Mutating an antibody Fv against a Pseudomonadaceae dehydrogenase

Target dehydrogenase, possibly a single domain: MLITSMEQAQSLLHQMRALLVAVTEAEQIPQESHQYFLERFDELLQDPSERHSGQEIVGQMFMRYPQIAHLIPRELLWFFGGDCLHFMPDAEIERFQNLEDQSIRCGIKRMK

Starting Fv: VH: QVQLQESGAEVMKPGASVKISCKATGYISKTDYMEWVKQRPGHGLEWIGEILPRYGSTYYNEKFKGKATFTADTSSNTAYMQLSSLTSEDSAVYYCARRNRYHDYWGQGTTLTVSS VL: DIELTQSPATLSVTPGDSVSLSCRASQSIFIVLHWYQQKSHESPRLLIKYASRLESGIPSRFSGSGSGTDFTLSINSVETEDFGMYFCQQILSLPLTFGGGTKLEIK

A model of the two together, with the target as the first chain:
């Protein structure tokens, strides 16, 4: 649902990284061509609160690897915010906004 | 070339704790995870969790939270798994494995027997 | 958790037969699935990575296919050294999970 802990963020970032590796294996992309993305992911895994880094990596993944874009966790798009929201349908944005509003009303604070 | 060497077989009594080691030799990337897997006859392979030794960050399968604890000593390239409050359900072969997008290495397995 | 269901549980064949082993995921895992062989008293051995990539040193009679939820390991002309257990593993979502295995045995 909402990302409320570092462990949740790390788990979902693991999924994004696994998708990146898998698509480069499927397309036989040379290691040097995707090394930059892997290094950026490893840095982000150590500090998921770097929202600008997350927004940049997600944007580049959507542009370069559209075949896995629909598999990128929506919770991460909401968590990073900013330009990531452009990849979400209005219905999903509304759903996450309602979840966040309900969380604040119940006194549950979102991580970061 | 990487090799993973696990500590030897253990025979333990219920309620005790045990610490299994996994020493890696050869080149190890700072982003290589050490994973732990349990195998019992009739129960297949179960992923216990992982540790990223450089940072000490861990992720545990919910089934093993409170049972397993991972640590690592980067100076000796050794990862450890401690199992606490042993029961007969903990009798199994335990593997360490190094996850890398280009390589897959497994230890030889550590047999743990918990008997009264 | 993502559940992997392997079938059949046991497959009895004669050397020279060609066989297919199934692994089905409870939800889409794209191609993020590995196949392992395990012989008695040995550690698992990686055969196929990312559904279809043959690991270095694995004989070409092994092949993998599938995407999403349905995956197949194929062995063309089984040899005597191929008997043992075969497991699939998904590596997309934590916790990582294994299938229950298929035992390939001599008829």
């Amino acid at each position: 649902m909402l990302i409320t802990s570092m462990e949740q963020a790390q788990s979902l970032l693991h999924q994004m990284r696994a998708l990146l590796v898998a698509v480069t294996e499927a397309e036989q992309i040379p290691q040097e061509s995707h090394q930059y993305f892997l290094e950026r992911f490893d840095e982000l895994l150590q500090d998921p609160s770097e929202r600008h880094s997350g927004q940049e990596i997600v944007g580049q993944m959507f542009m370069r690897y559209p075949q896995i874009a629909h598999l990128i966790p929506r919770e991460l798009l909401w968590f990073f915010g900013g330009d990531c929201l452009h990849f979400m349908p209005d219905a999903e944005i509304e759903r996450f906004q309602n979840l966040e509003d309900q969380s604040i009303r119940c006194g549950i604070k979102r991580m970061k | 070339q990487v090799q993973l060497q696990e500590s030897g077989a253990e025979v333990m009594k219920p309620g005790a704790s045990v610490k299994i080691s996994c020493k890696a030799t050869g080149y190890i990337s700072k982003t290589d995870y050490m994973e732990w897997v349990k195998q019992r006859p009739g129960h297949g392979l179960e992923w216990i969790g992982e540790i990223l030794p450089r940072y000490g960050s861990t992720y545990y399968n919910e089934k093993f939270k409170g049972k397993a604890t991972f640590t690592a000593d980067t100076s000796s390239n050794t990862a450890y798994m401690q199992l606490s409050s042993l029961t007969s359900e903990d009798s199994a072969v335990y593997y360490c494995a190094r996850r890398n997008r280009y390589h897959d290495y497994w230890g030889q397995g550590t047999t743990l027997t918990v008997s009264s | 958790d993502i559940e992997l269901t392997q079938s059949p549980a046991t497959l009895s064949v004669t050397p020279g037969d060609s066989v297919s082993l199934s692994c089905r995921a409870s939800q889409s895992i794209f191609i993020v699935l590995h196949w392992y062989q395990q012989k008695s008293h040995e550690s698992p051995r990686l055969l196929i990575k990312y559904a279809s990539r043959l690991e270095s040193g694995i004989p070409s009679r092994f092949s993998g296919s599938g995407s999403g939820t349905d995956f197949t390991l194929s062995i063309n002309s089984v040899e005597t050294e191929d008997f043992g257990m075969y497991f699939c593993q998904q590596i997309l979502s934590l916790p990582l999970t294994f299938g229950g295995g298929t035992k390939l045995e001599i008829k």

The site is mostly helical, with nonpolar L19, V21, A22 and L38 among charged residues such as R17, E25 and D42. Binder residues are labelled HC (heavy chain) or LC (light chain) and numbered sequentially along each chain; unlabelled residues are the target's. All structures and binding outcomes here are computed, not measured. The starting design is the first lead.

HC Y55 in CDR-H2 rests against Q46. What is the expected outcome of HC Y55F? Predicted binding is comparable to the current lead's, so the mutation is not kept. Phenylalanine still meets Q46, suggesting that the hydroxyl is dispensable, and HC Y102 gains a hydrogen bond to Q31.

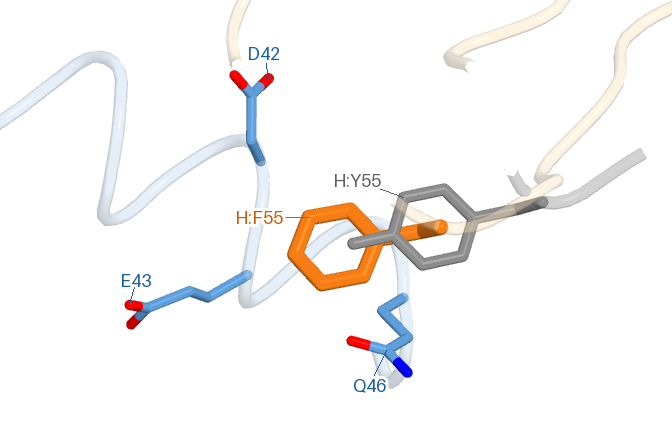
HC Y55F beside D42, E43 and Q46, with the old side chain gray, the new one orange and target residues blue. Each close-up shows one of several predicted models, with close polar atoms joined by dashes; only those that persist from model to model count as bonds in the text.

HC Y33 grazes L45, while in CDR-L3 the LC I91 backbone hydrogen-bonds to H14 and LC S93 lies against Q15. Is HC Y33Q with LC I91L/S93D expected to bind less well than the current lead? Yes, its predicted binding is weaker. The Fv docks differently, with the glutamine near Q31, the leucine on E32 and the aspartate paired with R64. That salt bridge apparently cannot replace the original contacts.

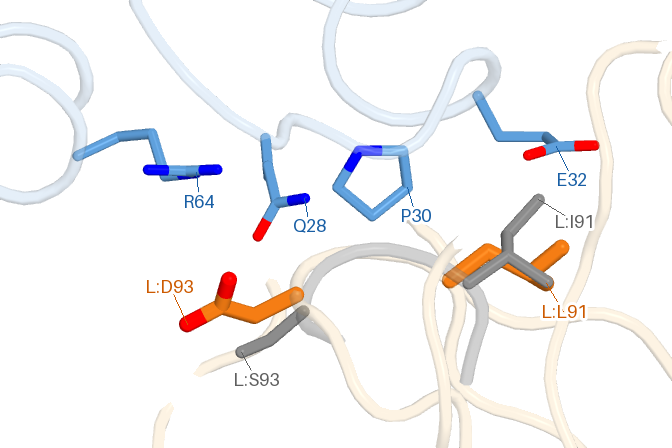
LC I91L/S93D with Q28, P30, E32 and R64, the old binder laid onto the new pose.

HC L52 brushes Q46, LC F30 in CDR-L1 covers L19, A22, I68 and L71, and LC Y50 in CDR-L2 lies across V21, A22 and E25. How does HC L52M with LC F30A/Y50F alter recognition? Predicted recognition worsens. Methionine reaches D42 and phenylalanine keeps the tyrosine's partners, but alanine only skims L19. Uncovering that hydrophobic patch is the likeliest cost.

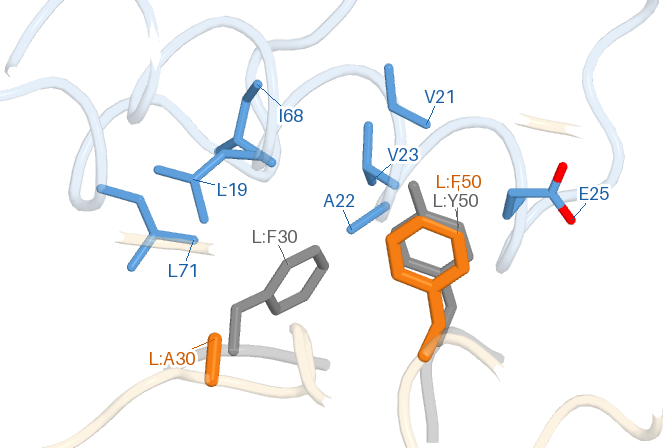
LC F30A/Y50F with L19, V21, A22, E25, I68 and L71.

HC Y55 contacts Q46, HC Y59 contacts E7, and LC S28 has no steady partner. Does HC Y55A/Y59R with LC S28V help or hurt? It is predicted to hurt badly, leaving no reliable pose. Arginine might seem to suit E7, but removing both CDR-H2 rings may cost too much packing.

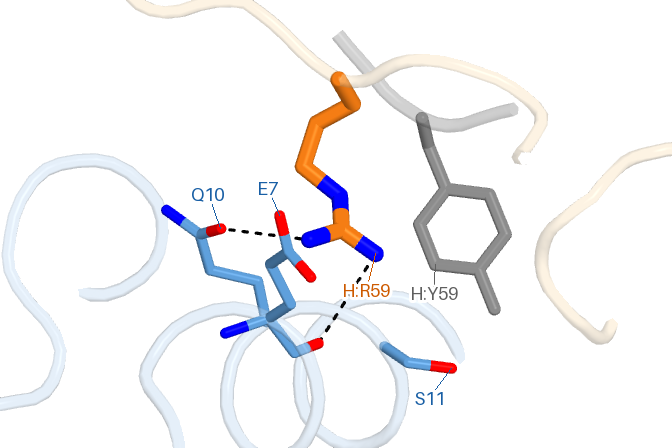
HC Y59R near E7, Q10 and S11.

HC Y33 sits at the edge of L45, LC S28 is free, and LC F30 covers the hydrophobic patch. Will HC Y33W with LC S28L/F30G engage the target more strongly? No, far less strongly in the prediction, with no dependable placement. Glycine offers the patch no side chain, a plausible cause, though the other mutations may contribute.

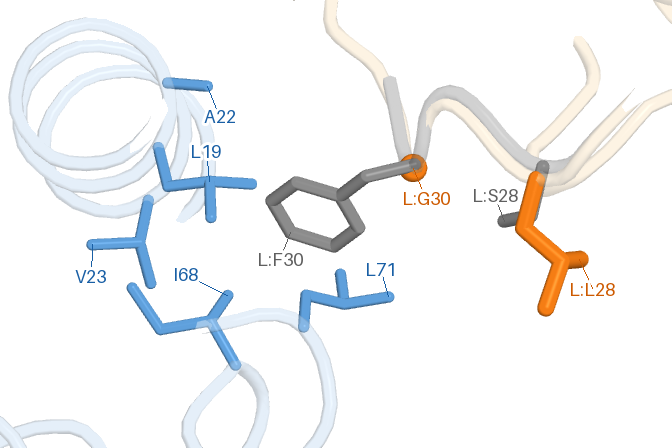
LC S28L/F30G near L19, A22, I68 and L71, laid onto the earlier design's pose.

LC L92 in CDR-L3 nestles against Q15 and L19. Say we engineer in LC L92N: gain, loss or no real change? A large predicted loss, and the pose becomes uncertain. This mutation acts alone, so the position matters. A polar amide is probably a poor substitute for leucine against the nonpolar L19.

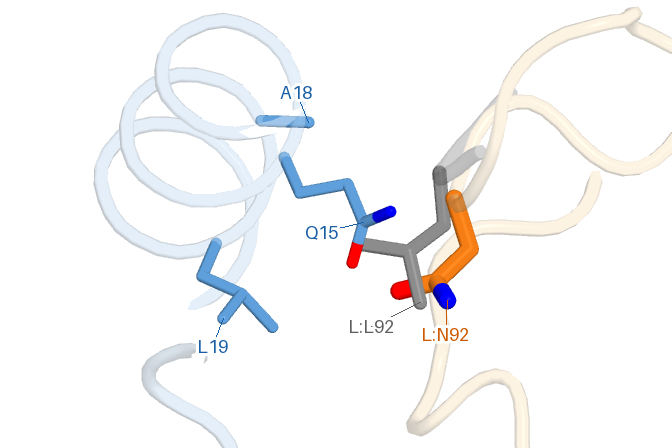
LC L92N near Q15, A18 and L19, laid onto the earlier design's pose.

HC Y33 in CDR-H1 has only its glancing contact with L45. What outcome is expected for HC Y33R? Predicted binding improves, and this becomes the current lead. Arginine forms a salt bridge with D42, which seems to outweigh lying against the like-charged R17. HC L52 and HC Y55 also settle onto D42, and the latter reaches E43, while LC F30 loses I68.

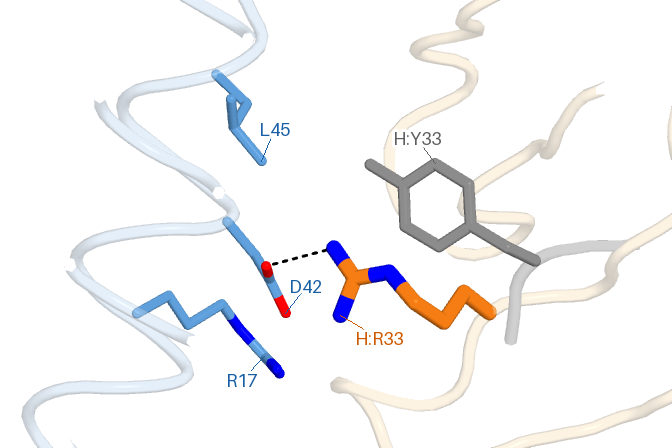
HC Y33R with R17, D42 and L45.

HC L52 now rests on D42, HC T58 grazes Q10, and LC L92 meets Q15 and L19. Is HC L52R/T58S with LC L92Q expected to bind less well than the current lead? Yes, it is predicted to bind much less well, without a trustworthy pose. Another amide at LC 92 could explain this, leaving the HC mutations hard to judge.

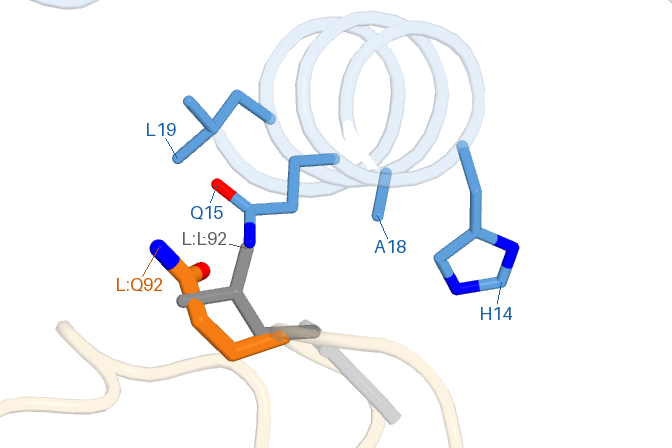
LC L92Q near H14, Q15, A18 and L19, laid onto the earlier design's pose.

HC R33 pairs with D42 beside R17, HC L52 also touches D42, and LC L92 lies on Q15 and L19. How does HC R33E/L52Y with LC L92N alter recognition? Modelled recognition worsens sharply, and no clear pose emerges. The asparagine was already damaging alone, and glutamate would probably repel D42.

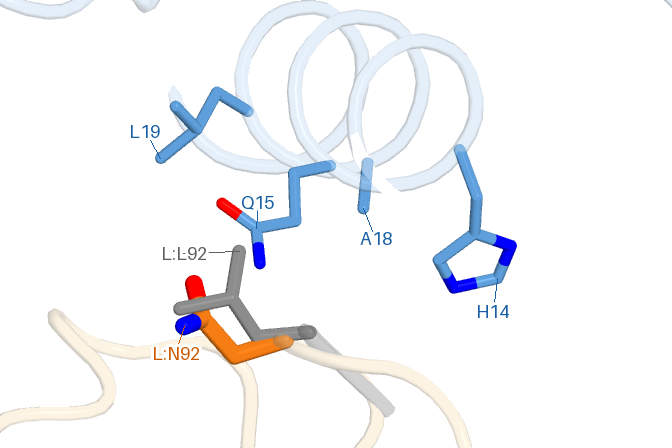
LC L92N beside H14, Q15, A18 and L19, laid onto the earlier design's pose.

In the current lead, HC R101 in CDR-H3 forms a salt bridge with E25, hydrogen-bonds to H34 and the I29 backbone, and touches Q31. LC R53 also pairs with E25, and LC L96 skims H14. Does HC R101K with LC R53S/L96Y help or hurt? It is predicted to hurt greatly, with docking left unresolved. Disturbing both partners of E25 may be responsible, as may the added bulk near H14.

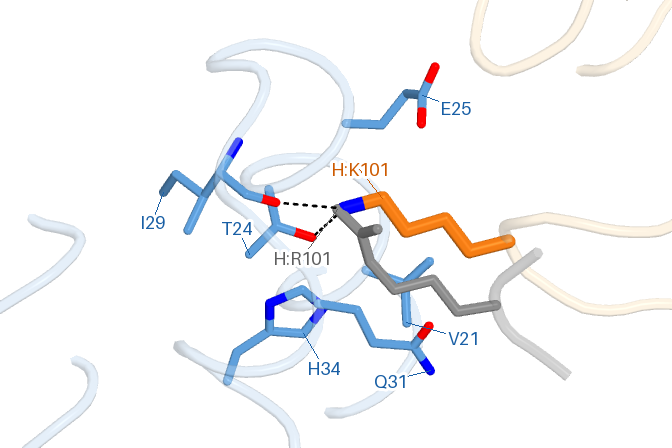
HC R101K among V21, E25, I29, Q31 and H34.

HC R33 pairs with D42, HC Y55 spans D42, E43 and Q46, and LC L94 leans on H14. Will HC R33V/Y55P with LC L94I engage the target more strongly? No, it is predicted to engage less strongly. Isoleucine keeps H14, but valine has no steady partner and proline holds only Q46, adding a backbone hydrogen bond. HC L52 also leaves D42, and LC I91 loses its bond to H14. Giving up the contacts around D42 probably matters most.

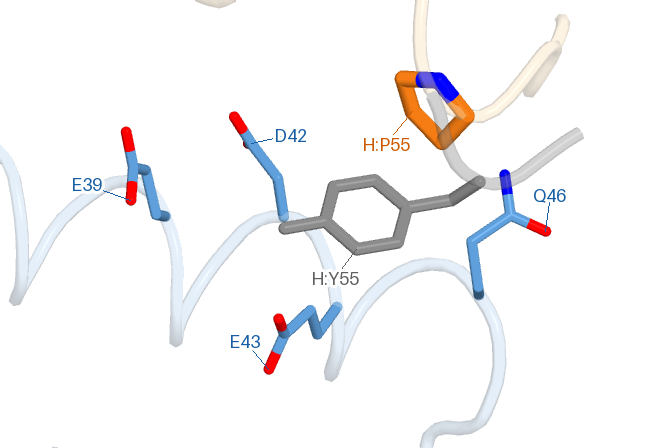
HC Y55P with E39, D42, E43 and Q46.

HC S29 has no steady contact, HC R101 bonds to E25, I29 and H34, and LC L92 meets Q15 and L19. Say we introduce HC S29V/R101T with LC L92V: gain, loss or no real change? A heavy computed loss, with no credible pose. Valine is nonpolar but may be too short to stand in for leucine, although its effect is not isolated.

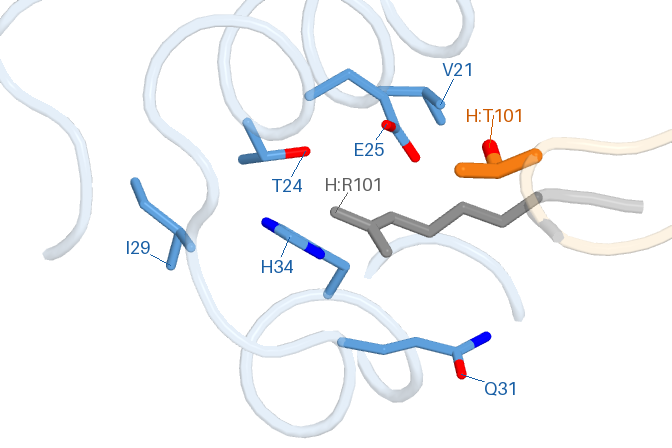
HC R101T near E25, I29, Q31 and H34, laid onto the earlier design's pose.

HC Y102 hydrogen-bonds to Q31, LC I31 sits on A22, and LC S93 brushes H14. What is the expected outcome of HC Y102R with LC I31H/S93I? Modelled binding is severely impaired, and the Fv cannot be placed with confidence. A polar histidine may suit A22 poorly, but the contacts single out no cause.

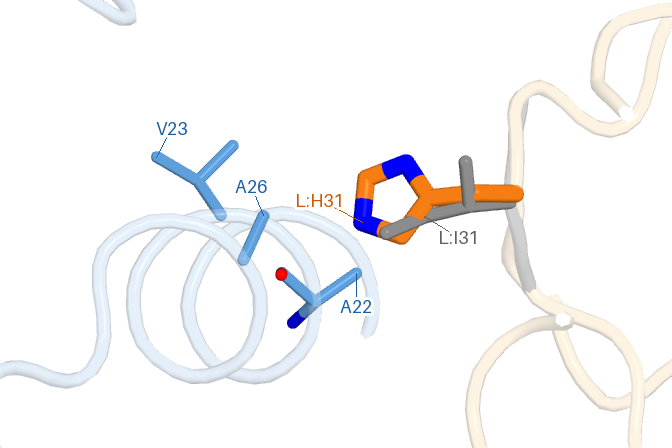
LC I31H near A22, V23 and A26, laid onto the earlier design's pose.

HC T58 grazes Q10, HC R101 has its polar network around E25, and LC L94 touches H14. Is HC T58K/R101W with LC L94V expected to bind less well than the current lead? Yes, its computed binding is weaker. Lysine finds no partner, tryptophan lies on V21 and L38, and valine meets S11 and H14. LC I31 gains A26, but LC F30 loses V23 and LC I91 its bond to H14, so the bulky ring may be shifting the light chain.

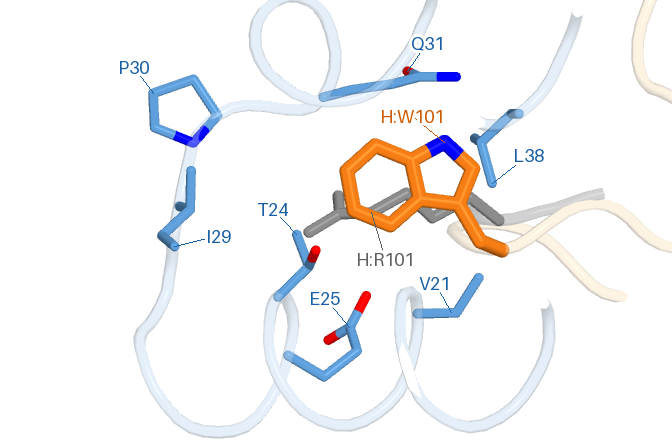
HC R101W with V21, E25, Q31 and L38.

HC L52 rests on D42, HC Y102 bonds to Q31, and LC R53 pairs with E25. How does HC L52K/Y102E with LC R53W alter recognition? Predicted recognition is far worse, with no settled pose. Removing a positive partner of E25 while adding an acid nearby plausibly suits this acidic surface poorly.

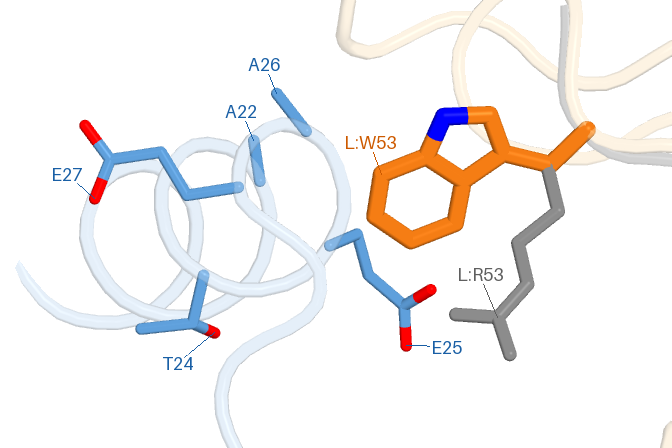
LC R53W near A22, E25 and A26, laid onto the earlier design's pose.

HC K30 skims D42, HC R101 bonds to E25, I29 and H34, and LC Y50 covers V21, A22 and E25. Does HC K30P/R101S with LC Y50M help or hurt? It is predicted to help, and all three mutations enter the current lead. Proline grazes Q35 and E39, serine lightly touches V21 and L38, and methionine keeps the tyrosine's partners. HC T31 gains a hydrogen bond to Q35, and framework residue LC K49 forms a salt bridge with E25. That bridge may compensate for the arginine, though no single mutation can take the credit.

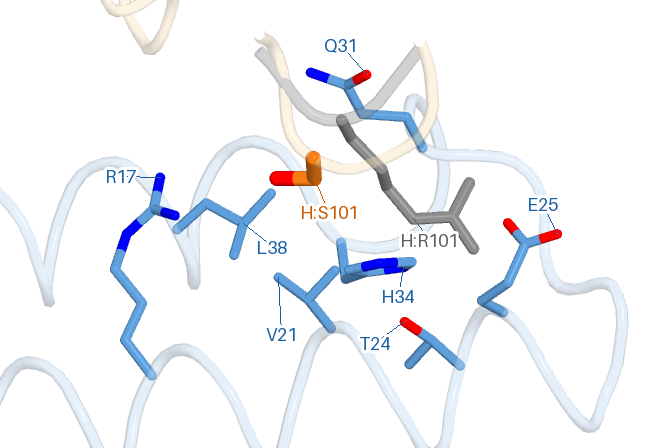
HC R101S with R17, V21, E25, Q31, H34 and L38.

HC Y55 spans D42, E43 and Q46, LC V32 brushes A18 and A22, and LC L94 leans on H14. Will HC Y55N with LC V32Y/L94H engage the target more strongly? No, less strongly by prediction. The pose changes: asparagine has no steady contact, tyrosine hydrogen-bonds to Q60 and R64, and histidine to the backbone of E27 and Q28. Tyrosine may be too large to fit by A18 and A22.

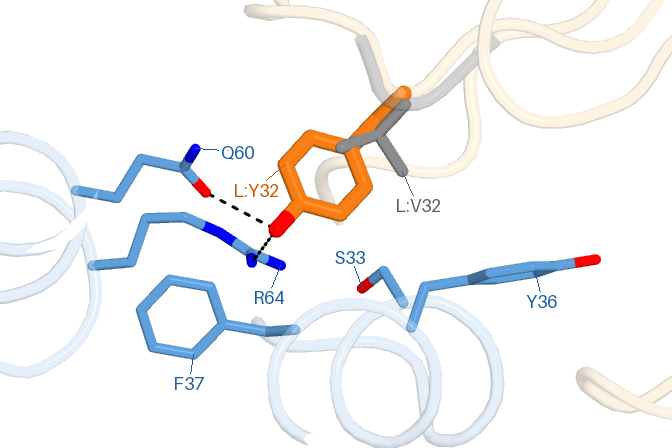
LC V32Y with S33, Q60 and R64, the old binder laid onto the new pose.

HC R99 has no steady partner, HC S101 grazes V21 and L38, and LC I91 now only brushes H14 and A18. Say we make HC R99Y/S101N with LC I91A: gain, loss or no real change? A predicted gain, and all three are kept. Tyrosine skims H14, asparagine hydrogen-bonds to R17 and rests on V21, and the alanine's backbone bonds to H14. HC Y102 trades Q31 for a hydrogen bond to E25, while HC T31 loses its bond to Q35 and HC Y55 leaves E43. The new hydrogen bonds may explain the net gain.

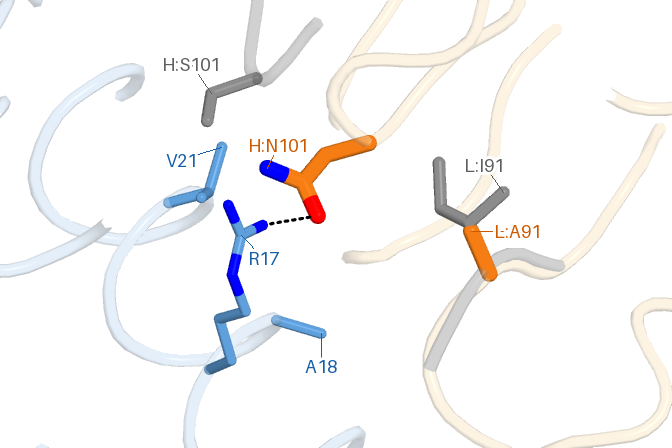
HC S101N and LC I91A with R17, A18 and V21, the old binder laid onto the new pose.

This design is the best overall, carrying HC K30P/Y33R/R99Y/R101N and LC Y50M/I91A. Its predicted binding is far better than the start's, and its interface is modelled with confidence.

Final Fv: VH: QVQLQESGAEVMKPGASVKISCKATGYISPTDRMEWVKQRPGHGLEWIGEILPRYGSTYYNEKFKGKATFTADTSSNTAYMQLSSLTSEDSAVYYCARYNNYHDYWGQGTTLTVSS VL: DIELTQSPATLSVTPGDSVSLSCRASQSIFIVLHWYQQKSHESPRLLIKMASRLESGIPSRFSGSGSGTDFTLSINSVETEDFGMYFCQQALSLPLTFGGGTKLEIK

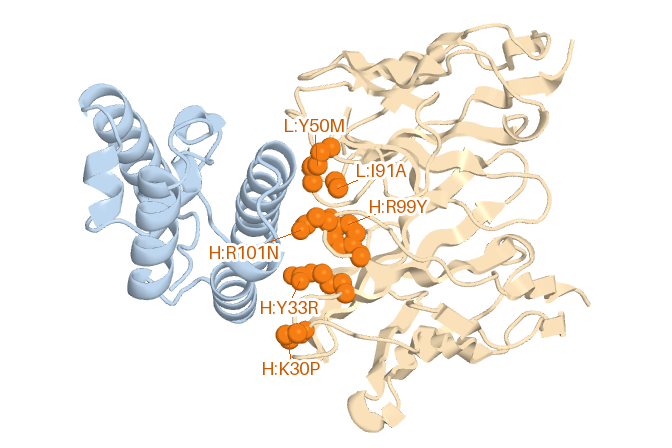
The final complex, with the target pale blue, the binder pale orange and side chains that differ from the start as orange spheres.

The predictions favor nonpolar side chains over the target's hydrophobic surface: LC F30 on L19, A22, I68 and L71, LC L92 on Q15 and L19, LC I31 on A22, and methionine or an aromatic ring at LC 50 over V21. They favor positive partners for the surrounding acids, most clearly HC R33 for D42, with LC K49 at E25, HC R54 at E39 and HC K65 at E7 in the final model. An aromatic ring suits HC 55 beside Q46, and the best designs have a small polar residue at HC 101, near R17 and V21.

The clearest thing to avoid is an amide in place of LC L92. On the less certain evidence of combined mutations, the predictions also disfavor shrinking LC F30, enlarging LC V32, losing the ring at HC 55 or HC 102, replacing LC R53, and putting acids near D42 or E25.